# Changing a nanobody against a Weaselvirus phosphohydrolase

Target, the Weaselvirus phosphohydrolase: MSYLWNYAGTDRHYHTFEHIGQMITDLHKYFPEYAEDQVLKDAIMYHDCIYKADSESGYNEEQSFLAAVEELGISEHSGKYSEIKGLILITHKHENPVTLKQKIMIDLDLAGLASDNYVKNSVAIRKEYHMFSDELWLLGRQAFLNKFINRKIYQTELGCELWETRAKLNLADELVHIERKLFKTKG

Starting nanobody, numbered sequentially along the chain: EVQLLESGGGLVQPGGSLRLSCAASGRISDLLAMAWFRQAPGKERELVSEIFRGGGINYADSVKGRFTISRDNSKNTLYLQMNSLKPEDTAVYYCNAVLADYFSLSSYWGQGTLVTVSS

In silico complex, binder last:
């Protein structure tokens, strides 16, 4: 069975076909000159196909890349191999892109931070990380929010124009809630 | 990126004691918590005890008063002192470390160390 069926798994609440579909929709809407770029589309389709919340840093992206190579029959000696690797692995940390396609991949993957669905998405991600205690979740989420609030999030000019301000407002709102919860648990 | 190496398991009689160790190495600057888990044959892995970066400690009800978790920050080593051992404590014991990562958390596990409590 294809690795893409993992998006329909009962453990998937945020990393679903809906996430992939939204990225494809945004690709066509905002970056139409790349809408028929097959390597970029393949990277989008496969980038979260392996997703274990209780894993080592970078594991999911590396395994998703390997799954794409296997299913798409990509020769390890091809330019497609190097390009799709860069596009999938960049979604681990979303920083230091070296190509325009990598910038687009980052911005599409992070567009949801600016969404009206931000809170719904955060709840969905919490469900995927259900094996961690509330205290660990809050500490890890606080660290994530602080990193992204303090950096440039989007890498294309258009992504910054469309999403940067709203994403930072959403992140700041969640950080206030997280810190209030952490303060109450410390008593 | 983080490696965890457990030691100290073995065979012990009921009522006996063991001390488990877990040496952590690698990039641990974002460490949020360390824990001991155990898995008995045919059972799911369960939390035994955890210690948070800030010093908070939790124990499973089944081990309270018998087990003590501690950490030596100078050696980056986690310990579990297990006293008054019972046959139901027989399991493979795993060290776990949870770190802050992009989007939330990452988790690292040791290879496990077997504890057998048998007369």
């Amino acid at each position: 069975m294809s690795y893409l069926w993992n998006y329909a798994g009962t453990d998937r609440h945020y990393h679903t076909f809906e996430h992939i579909g939204q990225m494809i929709t945004d690709l066509h809407k905002y970056f139409p000159e790349y809408a028929e770029d097959q390597v970029l589309k393949d990277a989008i389709m496969y980038h979260d196909c392996i997703y274990k919340a209780d894993s080592e840093s970078g594991y999911n992206e590396e395994q998703s890349f390997l799954a794409a190579v296997e299913e798409l029959g990509i020769s390890e000696h091809s330019g497609k191999y190097s390009e799709i690797k860069g596009l999938i692995l960049i979604t681990h940390k979303h920083e230091n892109p070296v190509t325009l396609k990598q910038k687009i991949m980052i911005d599409l993957d992070l567009a949801g931070l600016a969404s009206d669905n931000y809170v719904k998405n955060s709840v969905a991600i919490r469900k995927e990380y259900h094996m961690f205690s509330d205290e660990l979740w809050l500490l890890g989420r606080q660290a994530f929010l602080n990193k992204f609030i303090n950096r440039k999030i989007y890498q294309t000019e258009l992504g910054c124009e469309l999403w940067e301000t709203r994403a930072k407002l959403n992140l700041a709102d969640e950080l206030v809630h997280i810190e209030r919860k952490l303060f109450k648990t410390k008593g | 990126e983080v490696q965890l190496l457990e030691s100290g398991g073995g065979l012990v009689q009921p009522g006996g004691s063991l001390r488990l160790s877990c040496a952590a190495s690698g990039r641990i600057s974002d460490l949020l918590a360390m824990a001991w888990f155990r898995q008995a044959p045919g059972k799911e892995r369960e939390l035994v005890s955890e210690i948070f970066r800030g010093g908070g400690i939790n124990y499973a009800d089944s081990v309270k008063g018998r087990f003590t978790i501690s950490r030596d920050n100078s050696k980056n080593t986690l310990y579990l002192q297990m006293n008054s051992l019972k046959p139901e404590d027989t399991a493979v014991y795993y060290c776990n470390a949870v770190l802050a990562d992009y989007f939330s958390l990452s988790s690292y596990w040791g290879q496990g160390t077997l504890v057998t409590v048998s007369s």

All structures and outcomes here are computed predictions, not measurements.

## Val98 to Tyr and Phe103 to Glu

Do these changes damage binding relative to the starting design, our first template?

Result: They do; predicted binding suffers badly.

In the template's CDR3 loop, Val98 touches the target's Phe132 and Leu136, while Phe103 meets its His94, Leu110 and Phe144. The variant has no reliable pose. Extra bulk at 98 or a charge among greasy side chains at 103 could be responsible.

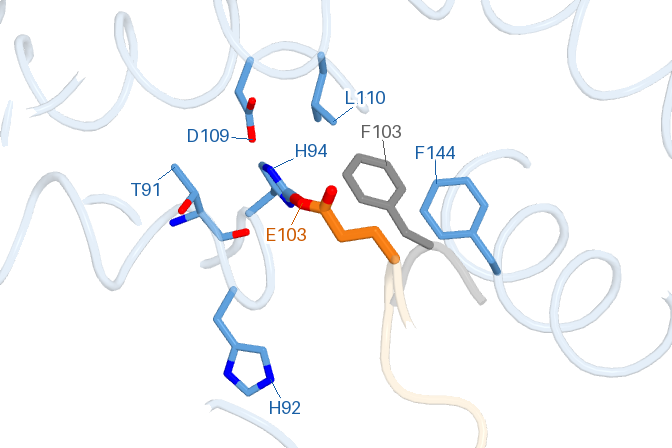
Phe103 to Glu near the target's His94, Leu110 and Phe144, with the old side chain gray, the new one orange and target residues blue. The close-ups each come from a single predicted structure, whose polar contacts are dashed; some don't hold up in repeat predictions, and the text doesn't count them.

## Gly56 to Ser

True or false: would this change favor binding?

Result: False; predicted binding is about the same.

Neither residue at this CDR2 position makes steady contact with the target, which probably explains the indifference. The template stays.

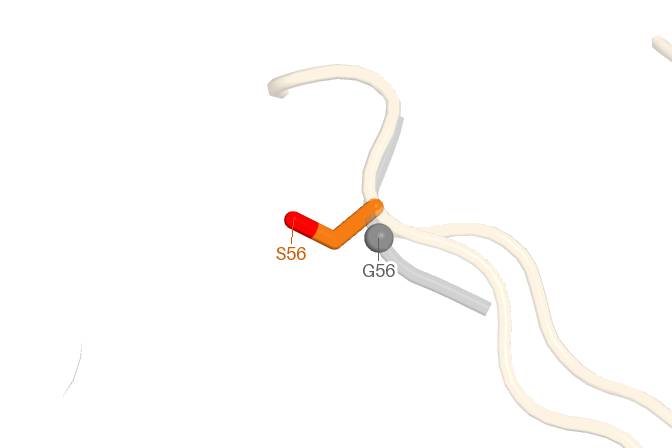
Gly56 to Ser, with no target residue close enough to draw.

## Phe103 to Met

Does this variant enhance binding?

Result: No, predicted binding is essentially unaltered.

Met keeps the target's Phe144, loses its His94 and Leu110, and adds a backbone hydrogen bond to its Arg141. The aromatic ring appears dispensable, but the template stays.

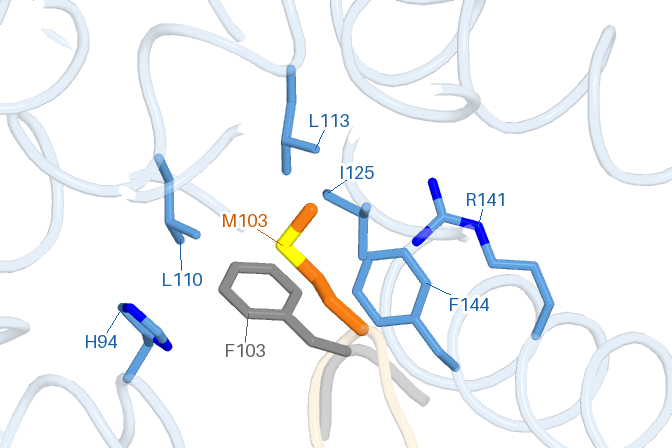
Phe103 to Met near the target's His94, Leu110, Arg141 and Phe144.

## Ser104 to Arg and Ser106 to Ala

Would this variant hurt the binder's grip?

Result: No, it is predicted to improve it.

In CDR3, Arg104 keeps the target's Tyr129 and trades its Trp137 for Tyr51. Ala106 keeps the target's Ser57 but leaves Glu56, and the binder's Asp101 gains a hydrogen bond to the target's His92. Arginine's reach may help, though neither change is isolated. Both enter the template.

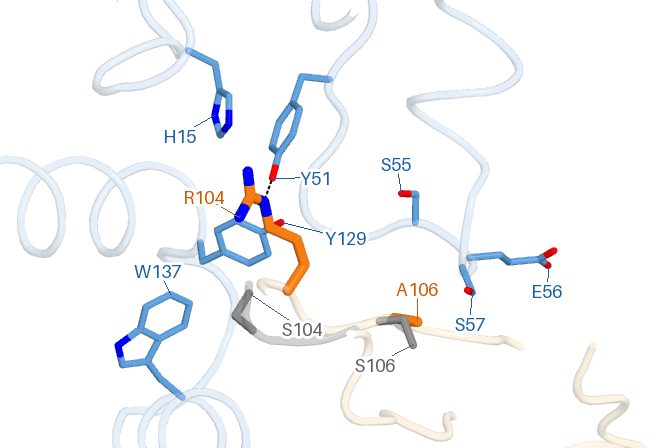
Ser104 to Arg and Ser106 to Ala near the target's Tyr51, Glu56, Ser57, Tyr129 and Trp137.

## Tyr102 to Asp and Tyr108 to Lys

Is this pair an upgrade?

Result: No, a predicted downgrade.

These CDR3 tyrosines hydrogen-bond to the target's Glu95 and the backbone of its Ser57, respectively. Their replacements instead form salt bridges, Asp102 with the target's Lys147 and Lys108 with its Glu56. Charges pay a price for shedding water, so the new pairings may not make up for the lost rings and bonds.

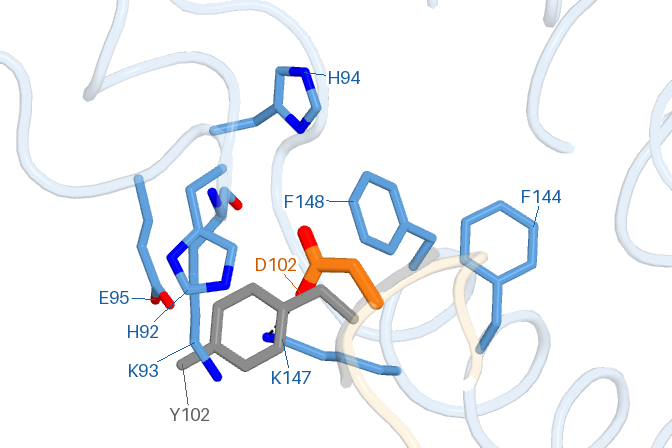
Tyr102 to Asp near the target's Lys93, Glu95, Lys147 and Phe148.

## Phe103 to Met, beside Arg104 and Ala106

Is this change beneficial, detrimental or neutral on the current template?

Result: Beneficial, as modelled.

Met keeps the target's Leu110, Phe144 and Phe148 while losing its His94, and the binder's Leu105 picks up the target's Tyr129. The same change was neutral earlier, so a flexible side chain may suit the altered loop better. Met103 joins the template.

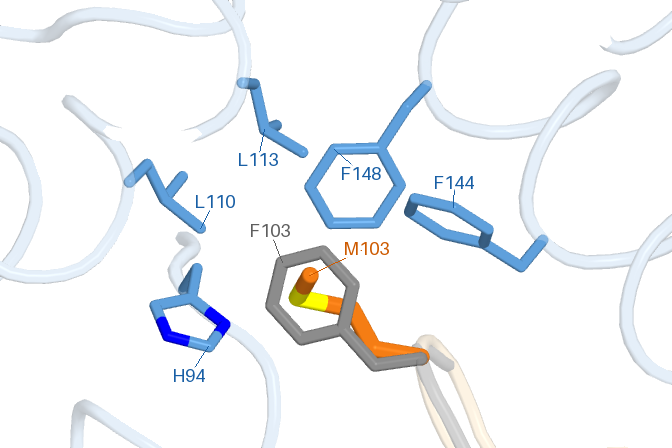
Phe103 to Met near the target's His94, Leu110, Phe144 and Phe148.

## Ala106 to Pro

Does this change damage binding?

Result: It does; predicted binding falls sharply.

Pro touches the target's Glu56 as well as Ser57, but the binder's Ser107 loses its hydrogen bond to the target's Asp54, and Met103 leaves the target's Phe148. Proline's rigid backbone may distort a stretch that accepts both Ser and Ala.

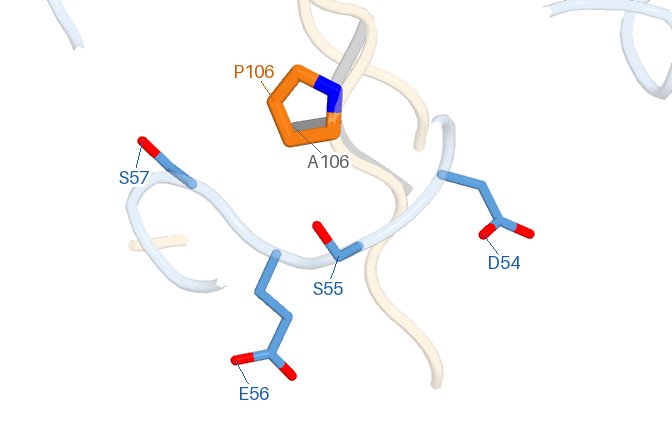
Ala106 to Pro beside the target's Asp54, Ser55, Glu56 and Ser57.

## Leu32 to Ala

True or false: would this change favor binding?

Result: False; it is predicted to disfavor binding strongly.

Leu32, in CDR1, rests against the target's Leu139. With Ala, no dependable complex emerges, suggesting that this hydrophobic contact is an anchor a methyl group cannot supply.

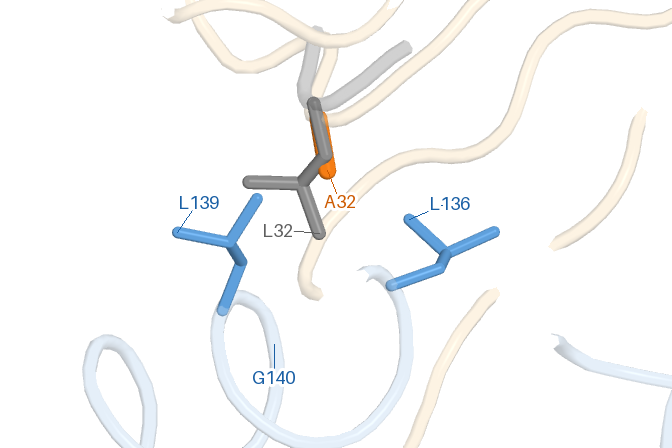
Leu32 to Ala near the target's Leu136, Leu139 and Gly140.

## Ala33 to Ser and Met103 to Arg

Does this variant enhance binding?

Result: No, predicted binding holds roughly level.

Ser33, in CDR1, only grazes the target's Leu136, which Ala rested on. Arg103 keeps Met's hydrophobic partners and adds a salt bridge to the target's Asp109, so its long carbon stem may partly stand in for Met. Neither change is adopted here.

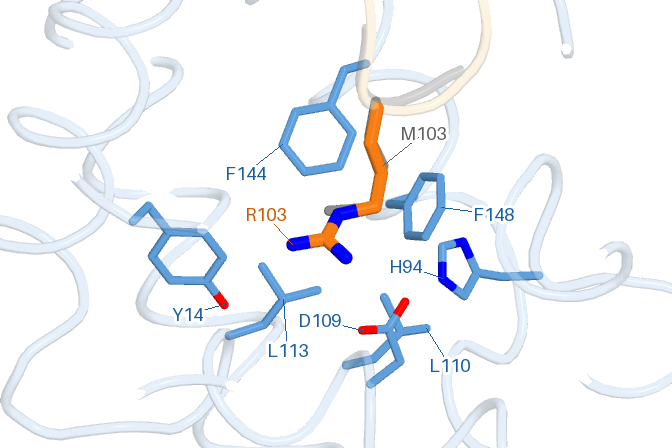
Met103 to Arg near the target's Asp109, Leu110, Phe144 and Phe148.

## Leu32 to Phe and Phe52 to Tyr

Would this variant hurt the binder's grip?

Result: Yes, it is predicted to weaken it greatly.

Phe32 reaches the target's Leu136 and Gly140 in addition to Leu139. In CDR2, Tyr52 keeps Phe's contacts with the target's Glu135, Leu136 and Leu139. These contacts don't explain the drop, although crowding is possible with two larger residues.

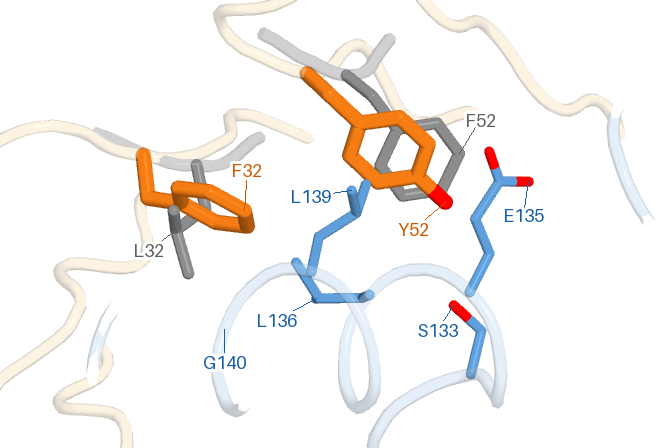
Leu32 to Phe and Phe52 to Tyr near the target's Glu135, Leu136, Leu139 and Gly140.

## Ser107 to Tyr

Is this change an upgrade?

Result: No, a steep predicted downgrade.

Ser107, in CDR3, hydrogen-bonds to the target's Asp54, touches its Phe132 and pairs backbone to backbone with its Ser55. Tyr leaves the binder's placement uncertain, probably because the ring cannot fit so close an approach.

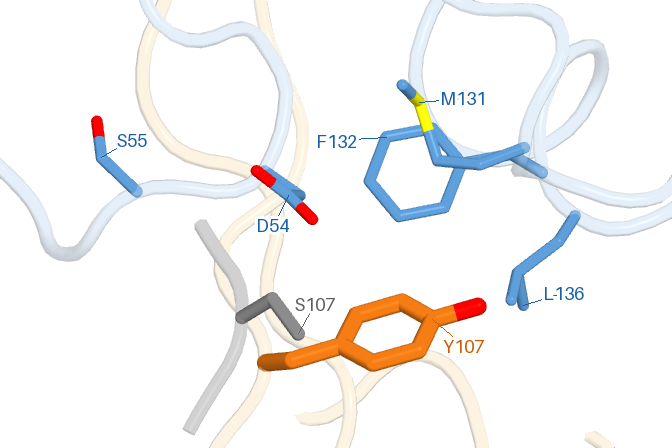
Ser107 to Tyr near the target's Asp54, Ser55 and Phe132.

## Phe52 to Arg and Met103 to Glu

Is this pair beneficial, detrimental or neutral?

Result: Detrimental, as modelled.

Arg52 keeps the target's Glu135 but loses its Leu136 and Leu139. Glu103 keeps the target's Phe144 but loses its Leu110 and Phe148. Both give up hydrophobic packing, and either could account for the decline.

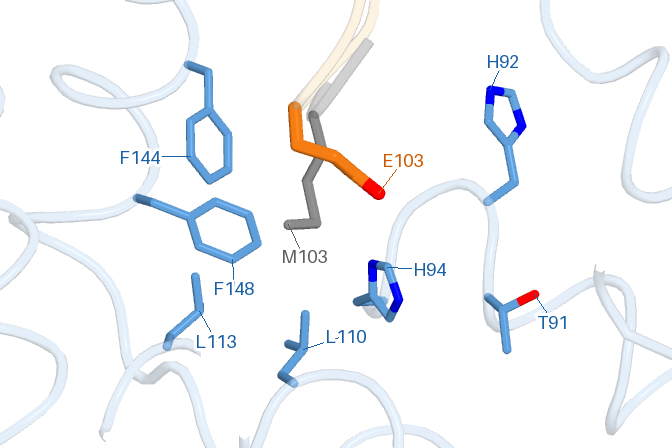
Met103 to Glu near the target's Leu110, Phe144 and Phe148.

## Asp101 to His and Tyr108 to His

Do these changes damage binding?

Result: They do; predicted binding suffers severely.

In the template's CDR3, Asp101 hydrogen-bonds to the target's Ser57 and His92, and Tyr108 to the backbone of that same serine. The variant cannot be placed reliably. Histidine may lack the geometry for these bonds at one or both positions.

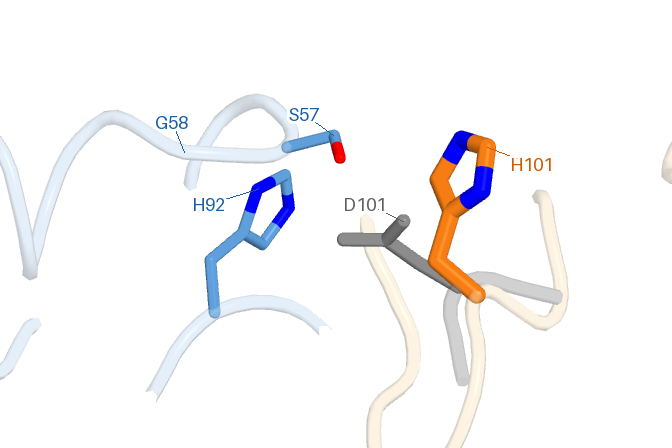
Asp101 to His near the target's Ser57, Gly58 and His92.

## Tyr102 to Lys and Leu105 to Val

True or false: would this pair favor binding?

Result: False; predicted binding is far weaker.

Tyr102 lies against the target's Lys93, Glu95 and Lys147, and Leu105, also in CDR3, against its Tyr129, Phe132 and Trp137. No convincing pose remains. Lys102 may be repelled by the target's lysines, and Val105 may be too short for the aromatic patch.

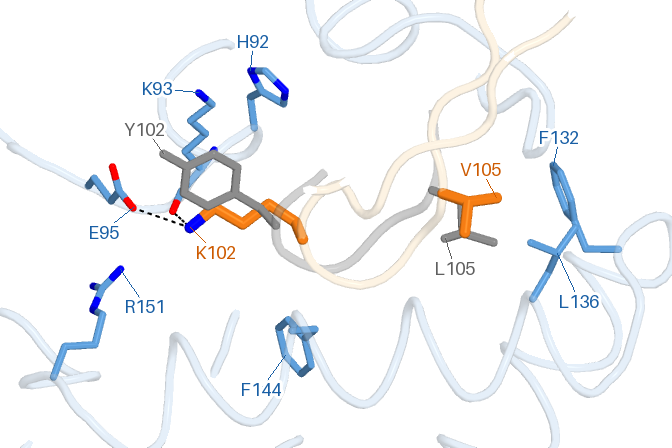
Tyr102 to Lys and Leu105 to Val near the target's Lys93, Glu95, Phe132 and Leu136.

## Ala33 to Ser

Does this variant enhance binding?

Result: Yes, it enhances predicted binding.

Both residues touch the target's Leu136, so the contacts don't explain the gain. Since Ser33 brought no net benefit alongside Arg103, that arginine may have offset it. Ser33 enters the template.

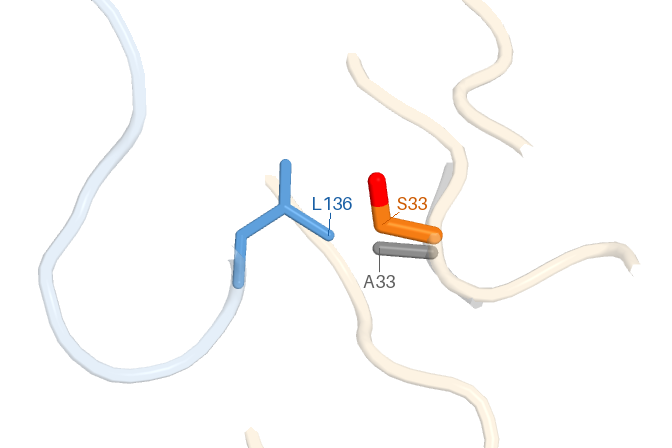
Ala33 to Ser beside the target's Leu136.

## Leu32 to Ser and Tyr102 to Lys

Would this variant hurt the binder's grip?

Result: Yes, it is predicted to weaken it drastically.

The template's Leu32 touches the target's Leu136 and Leu139, and Tyr102 hydrogen-bonds to its Glu95. The variant has no trustworthy pose. Shrinking position 32 was already costly alone, so the effect of Lys102 remains uncertain.

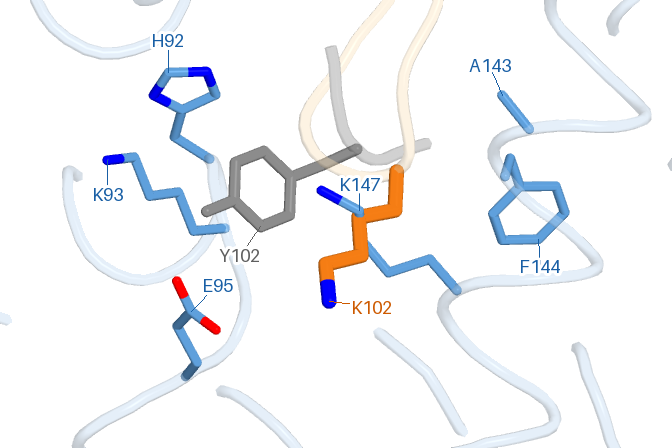
Tyr102 to Lys, laid onto the earlier design's pose, near the target's Lys93, Glu95 and Lys147.

## Arg53 to Ser and Leu105 to Met

Is this pair an upgrade?

Result: Yes, a predicted upgrade.

In CDR2, Arg53 has no steady contact, and Ser53 just brushes the target's Leu139. Met105 keeps Leu's contacts with the target's Tyr129 and Phe132 and adds its Leu136, Trp137 and Gly140. The binder's Glu50 also gains a hydrogen bond to the target's Ser133. Fuller packing at 105 is a plausible cause, but it isn't isolated. Both changes are kept.

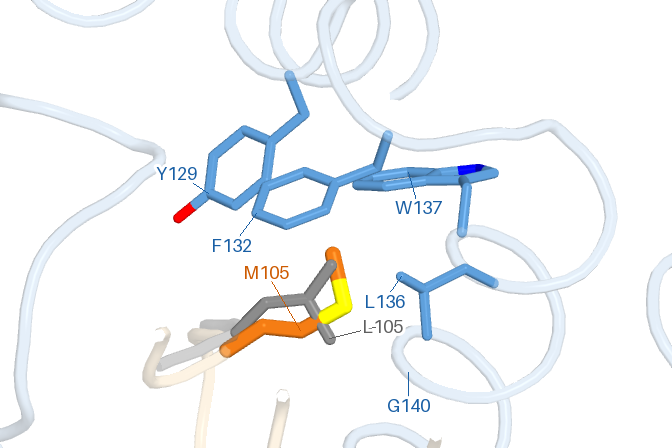
Leu105 to Met among the target's Tyr129, Phe132, Leu136, Trp137 and Gly140.

## The best design overall

The last variant is the best, with a confidently modelled interface and far better predicted binding than the start. It carries Ser33, Ser53, Met103, Arg104, Met105 and Ala106.

Final sequence: EVQLLESGGGLVQPGGSLRLSCAASGRISDLLSMAWFRQAPGKERELVSEIFSGGGINYADSVKGRFTISRDNSKNTLYLQMNSLKPEDTAVYYCNAVLADYMRMASYWGQGTLVTVSS

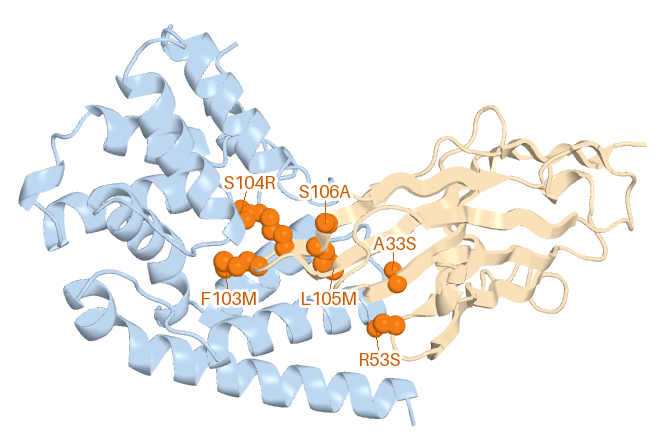
The final complex, with the target pale blue, the binder pale orange and side chains that differ from the start as orange spheres.

## What this target wants

The predictions favor hydrophobic side chains of the right size against the target's helices. Flexible methionines suit binder position 103, against the target's Leu110, Phe144 and Phe148, and position 105, against its Tyr129, Phe132 and Trp137. The binder's Leu32, Phe52 and Val98, joined by the small Ser33, cover the target's surface around Leu136.

Around this core, they favor keeping the binder's hydrogen bonds: Asp101 to the target's Ser57 and His92, Tyr102 to its Glu95, Ser107 to its Asp54 and Tyr108 to its Ser57 backbone. A long, positive side chain fits at 104, where Arg forms salt bridges with the target's Asp48 and Glu61 in the final model.

The clearest things to avoid are shrinking the binder's Leu32, proline at 106 and bulk at 107. Glu103, charges at 102, replacements for Tyr108 and enlarging 32 and 52 together also look unfavorable, though they appear only in paired changes. Extra contacts or salt bridges alone do not guarantee better predicted binding.